A cysteine on a helix of the target, a SpoVG family protein, lay at the heart of the site, covered by an isoleucine and two aromatic rings from a 117-residue nanobody. The binder's loops also reached the neighbouring strands.

Target sequence: MSIECIKFQSVNKGTFIGYADFYIPKTGLEIYGCQLFQKDGKRWINMPAREYAGEQGEKKYAPHLRYRDPAHKELFNEYALKAIDKKCAELASQSATKPPMEEVPF

Starting binder: QVQLVESGGGLVQAGGSLRLSCAASGITVSDNILAWYRQDPGKQRALVARIFSAGVTTYDDSVKGRFTISRDNAKNTVHLQMNSLKPEDTAVYYCNAFDYSRATAYWGQGTQVTVSS

Folding the sequences together gives this model.
């Protein structure tokens, strides 16, 4: 199973780390707005969701997408997390490949 | 504020060992990507070793079997154990961290490693 991370955008709100967009070559599907969470060394991905108000005014979320089979959800999470890691490693490497800064005498 | 401070560099004879340390603040090493890079004069920094938040490690081919990246989560430090050192390992070594929550990479000041024949 192959999943590519198209984009990662940090949010930095406690356990909610950021948004990630994915491309799944086998299906041709692009999924935008998945959410990366991290707590106590554990990470997971939630599907894009709409926000709505519960009966007591509290925020609630309904996913736009779900896997019918929980085993497929687990595989998606495994490969999506690897895709995010690969994307972020590439971003880190890009910061290392900048040419040496040349001091301008004027 | 993210700060990375390297230490443990120095002069060592070929065949010797050094252990580099990187003390991190403002970033949790167990939750992010940590790495060691080296830089030769006039060149871009090159990856030596990387450790991901899940604990998976990757190495440049030239150092496999000789160098080991590790971390101490309690002290929030990352290490590079450098064994069987060669003169071509001579370089400035930098600690690098990619912070997922900021989508940004940070760098330390570097520590010189010099391996004499």
């Amino acid at each position: 199973m192959s999943i590519e991370c198209i984009k990662f955008q940090s949010v930095n709100k406690g356990t909610f780390i950021g948004y990630a967009d994915f491309y799944i070559p086998k299906t041709g599907l692009e999924i935008y707005g998945c959410q990366l969470f991290q707590k106590d060394g554990k990470r997971w991905i939630n599907m894009p969701a709409r926000e709505y108000a519960g009966e007591q005014g509290e925020k609630k979320y309904a996913p736009h997408l779900r896997y019918r089979d929980p085993a497929h959800k687990e595989l998606f999470n495994e490969y999506a997390l690897k895709a995010i890691d690969k994307k972020c490693a590439e971003l880190a490497s890009q910061s290392a490949t900048k040419p040496p800064m040349e001091e301008v005498p004027f | 504020q993210v700060q990375l401070v390297e230490s443990g560099g120095g002069l060592v004879q070929a065949g010797g060992s050094l252990r580099l340390s990187c003390a991190a603040s403002g970033i949790t090493v167990s939750d992010n990507i940590l790495a060691w890079y080296r830089q030769d004069p006039g060149k871009q920094r090159a990856l030596v070793a990387r450790i991901f938040s899940a604990g998976v490690t990757t190495y440049d081919d030239s150092v496999k079997g000789r160098f080991t990246i590790s971390r101490d989560n309690a002290k929030n430090t990352v290490h590079l154990q450098m064994n069987s050192l060669k003169p071509e390992d001579t370089a400035v070594y930098y600690c690098n961290a990619f912070d997922y929550s900021r989508a940004t990479a940070y760098w330390g000041q570097g520590t010189q490693v010099t391996v004499s024949s």

Every structure and every change in binding described here was computed, not measured. Residues are numbered sequentially along each chain, not by an antibody scheme.

## Design 1: S53T

S53, in the binder's CDR2, grazed target Q38 and R43. S53T was annotated as probably a worse binder than the starting design, which remained the current lead. Threonine hydrogen-bonded to R43 and binder Y100 reached target F8, but binder R45 lost its backbone bond to target A96. The branched side chain may have suited this loop poorly.

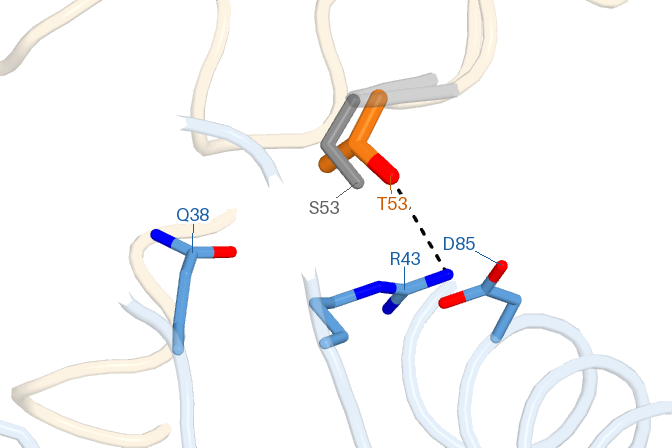
S53T, with the old side chain gray, the new one orange, and target Q38, R43 and D85 blue. Here and below, any dashes link polar atoms that lie close in one sampled model; the text follows the consensus of the predictions, so the two can differ.

## Design 2: F52V

F52 in CDR2 lay against D85 and A89 of the target helix. Predicted binding by the F52V variant trailed that of the current lead by a wide margin. Valine only brushed D85 and no longer met A89, so it was probably a poor replacement for the ring's broad surface in this version of the loop.

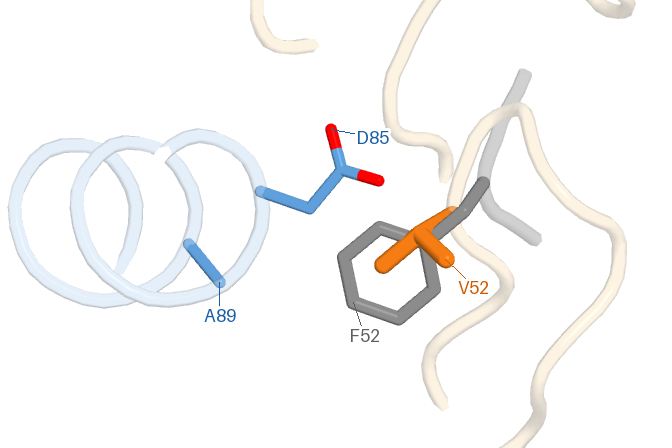
F52V beside target D85 and A89.

## Design 3: F52K

Lysine next replaced the same ring over target D85 and A89. There was reason to expect that F52K made binding much weaker. Lysine rested against D85 without forming a salt bridge, the A89 contact disappeared, and binder R50 lost its hydrogen bond to target S93. A complementary charge apparently did not compensate.

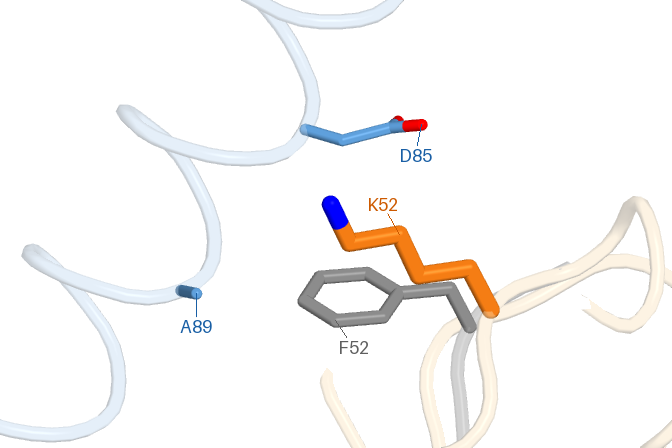
F52K beside target D85 and A89.

## Design 4: D99A

D99 in CDR3 had no lasting contact with the target. The predicted verdict on D99A was neutral, and the current lead stood. Alanine made no contact either, suggesting that the acid contributed little to the interface.

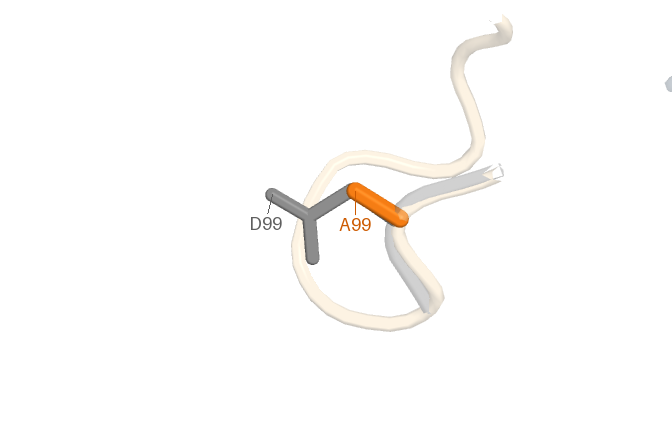
D99A, with no target residue near enough to draw.

## Design 5: R50M

R50 in CDR2 leaned on target A89 and hydrogen-bonded to S93. R50M was marked as probably a far worse binder. The variant could not be placed reliably on the target. Methionine keeps a long nonpolar chain but lacks arginine's charged, hydrogen-donating tip, which may have helped position the binder.

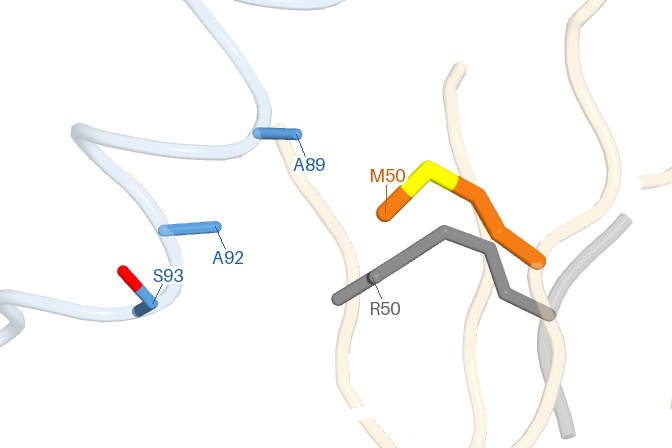
R50M with target A89, A92 and S93.

## Design 6: A103R

A103 in CDR3 touched F8 on a target strand. Modelled binding by the A103R variant fell short of that of the current lead. Arginine kept that contact, hydrogen-bonded to the F8 backbone and reached target L91. These added contacts did not explain the loss, though confining a flexible, charged side chain beside hydrophobic residues may have been costly.

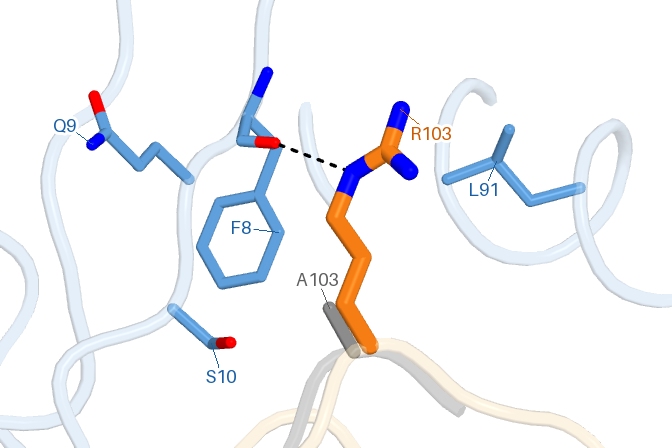
A103R with target F8, Q9, S10 and L91.

## Design 7: D31S

D31 in CDR1 sat against target Q38 and made a backbone hydrogen bond to it. D31S was expected to make binding neither stronger nor weaker, and was not kept. Serine only skimmed Q38, so the closer contact was probably worth little.

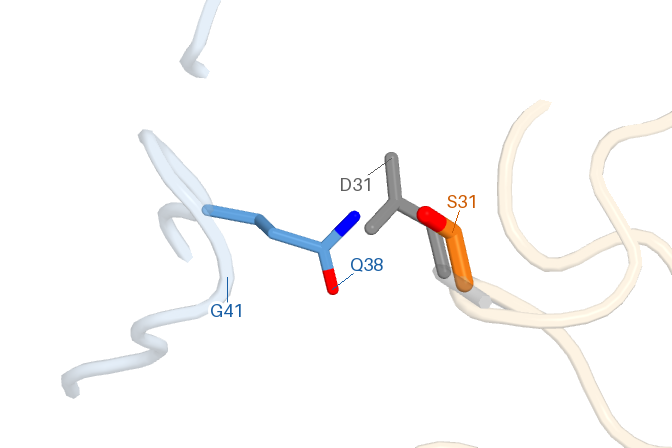
D31S near target Q38 and G41.

## Design 8: A54D

A54 in CDR2 had no consistent target partner. The computed verdict on A54D was a gain, and it became the current lead. The contacts did not explain why, since the new acid sat near the like charge of target D85. Binder Y100 gained contact with target F8 and binder R45 lost its bond to A96, but both shifts had also accompanied the unfavorable S53T.

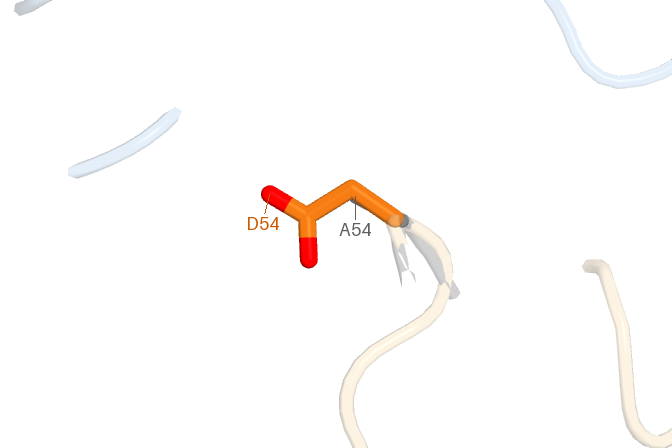
A54D, with no target residue close enough to be shown.

## Design 9: S30R/V56T/D99A

S30 in CDR1, V56 in CDR2 and D99 in CDR3 all lacked stable target contacts. S30R/V56T/D99A was annotated as probably a better binder, and all three substitutions joined A54D in the current lead.

Only R30 reached the target, lying against loop residues D40 and G41, where a positive side chain plausibly suited the acidic D40. Binder S53 and Y100 gained hydrogen bonds to target R43, and binder D31 a backbone bond to Q38, while binder R50 lost its bond to S93. D99A alone had looked neutral, but this design could not assign credit to any one substitution.

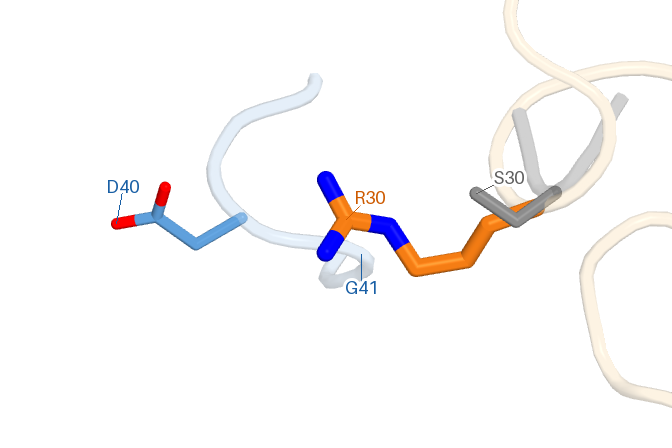
S30R beside target D40 and G41.

## Design 10: F98M/S101T/A105Q

In CDR3, F98 covered target C88, L91 and A92, and A105 also touched A92. Binder S101 made a backbone hydrogen bond to target S10 and met N12 and I17. Predicted binding by the F98M/S101T/A105Q variant lagged far behind that of the current lead. No dependable arrangement of the complex emerged. Loss of the ring or crowding by the two enlarged side chains could have been responsible.

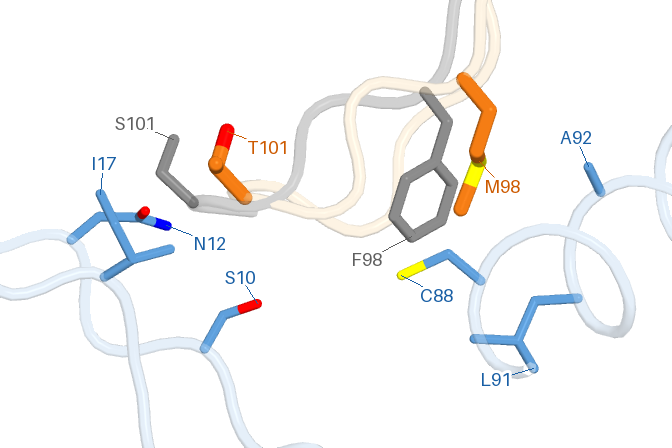
S101T and F98M with target S10, N12, I17, C88, L91 and A92.

## Design 11: F52L

Binder F52 still spanned target D85 and A89. There was reason to expect much weaker binding with F52L. Leucine retained D85 but missed A89, suggesting that hydrophobicity alone did not reproduce the fit of the flat ring.

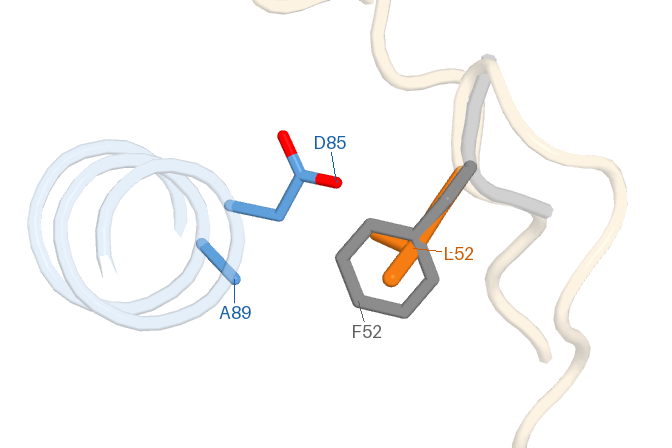
F52L beside target D85 and A89.

## Design 12: S53P

In the current lead, binder S53 hydrogen-bonded to target R43. The predicted verdict on S53P was a gain, and it was carried forward.

Proline nestled against R43. Binder D54 formed a salt bridge with target K82, binder I33 reached A89, and binder R50 recovered its bond to S93. CDR3 gave up hydrogen bonds to target R43 and S10 and a contact with F8. Proline restricts the backbone, and may have held CDR2 in a shape that matched the helix.

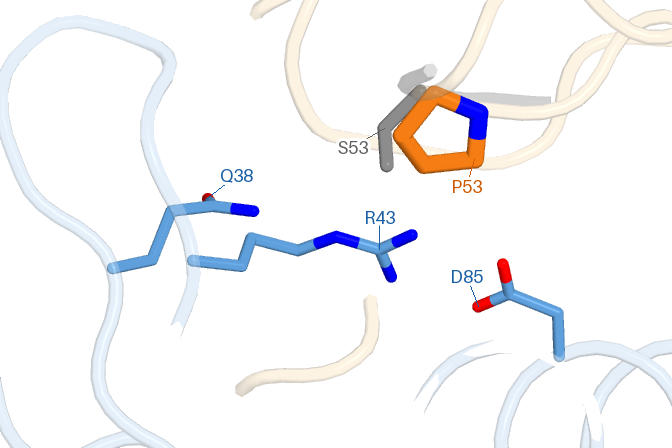
S53P with target Q38, R43 and D85.

## Design 13: F52N

Binder F52, now next to proline, remained on target D85 and A89. F52N was noted as probably a neutral change, and the current lead kept phenylalanine.

Asparagine made only glancing contact with D85, much as valine had, so local contacts did not explain the tolerance. Binder R50 lost its bond to S93, but binder Y100, S101 and W107 gained contacts with target F8, S10 and S95, respectively, and may have compensated. The altered loop may also have depended less on the ring.

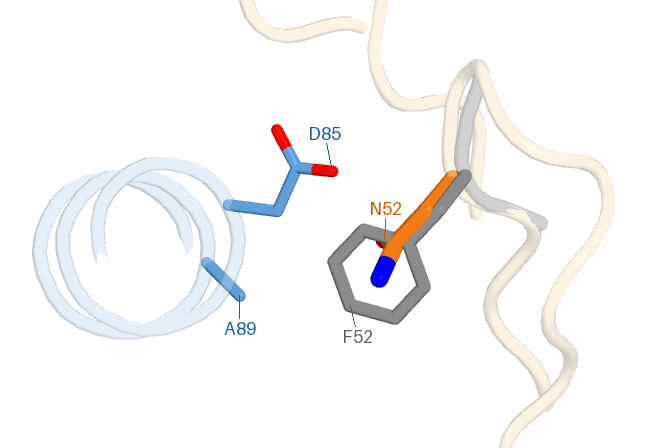
F52N beside target D85 and A89.

## Design 14: L34M/P53T/T58D

Binder P53 rested on target R43, while L34 in CDR1 and T58 in CDR2 had no persistent target contacts. Computed binding by the L34M/P53T/T58D variant fell far below that of the current lead. T53 hydrogen-bonded to R43, and the other two still did not engage the target. Trading proline for threonine was a plausible cause, given designs 1 and 12, but its effect was not isolated.

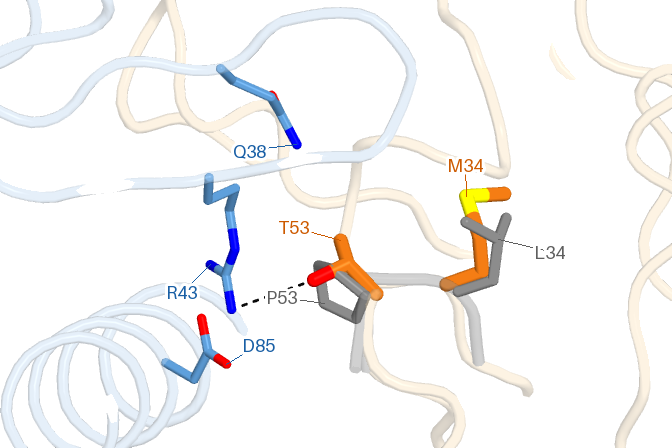
P53T and L34M with target Q38, R43 and D85.

## Design 15: T56V

T56 in CDR2, which had no regular target partner, reverted to valine. T56V was expected to leave binding about the same, and the current lead kept threonine. Valine just grazed target K82. With D99A also neutral, this pointed indirectly to S30R as the source of the gain in design 9.

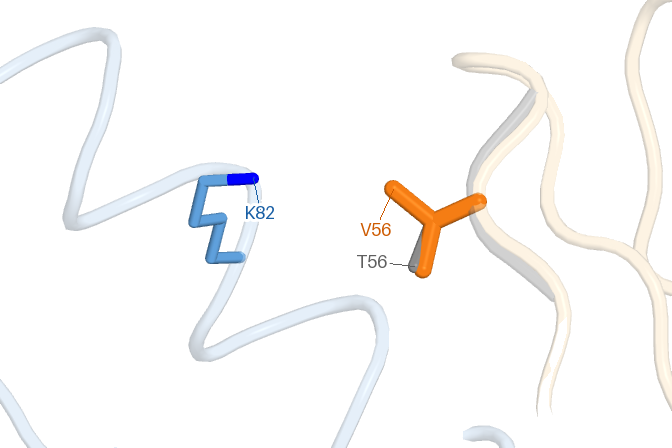
T56V near target K82.

## Design 16: Y100W

Y100 in CDR3 lay over target I84 and C88 and hydrogen-bonded to D85. The predicted verdict on Y100W was a large loss. The binder's position on the target became uncertain. Tryptophan is bulkier and lacks tyrosine's hydroxyl, so it may have both crowded the site and removed the bond to D85.

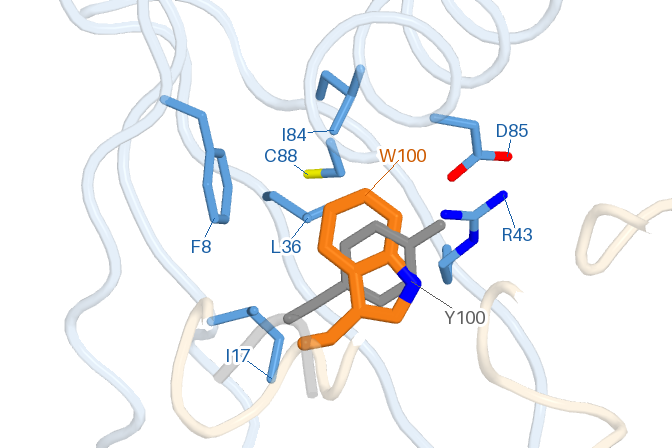
Y100W with target F8, I17, L36, R43, I84, D85 and C88.

## The final design

Design 12 was the best overall, carrying S30R/S53P/A54D/V56T/D99A. Its predicted binding was far better than that of the starting design, and its interface was modelled with confidence.

Final binder: QVQLVESGGGLVQAGGSLRLSCAASGITVRDNILAWYRQDPGKQRALVARIFPDGTTTYDDSVKGRFTISRDNAKNTVHLQMNSLKPEDTAVYYCNAFAYSRATAYWGQGTQVTVSS

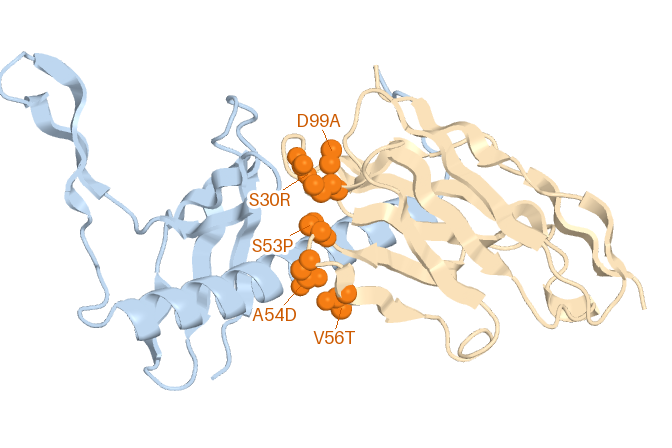
The final complex, with the target pale blue, the binder pale orange, and side chains that differ from the start as orange spheres.

## What the predictions favored

The predictions favored aromatic cover for the target helix around C88: binder F98 reaching L91 and A92, and Y100 meeting I84 and bonding to D85, with I33 alongside. In CDR2 they favored arginine at 50 facing target A89 and S93, proline at 53 against R43, and aspartate at 54 within reach of K82. Phenylalanine suited binder position 52, although asparagine was tolerated in the final background. Arginine at 30, beside target D40, had indirect support, while positions 31, 56 and 99 accepted the substitutions tried.

The predictions disfavored methionine at binder position 50, valine, leucine or lysine at 52, threonine at 53, tryptophan at 100, arginine at 103, and the combined F98M/S101T/A105Q. An added hydrogen bond was not enough by itself to improve predicted binding, and the fit of the loops against the helix appeared to matter more.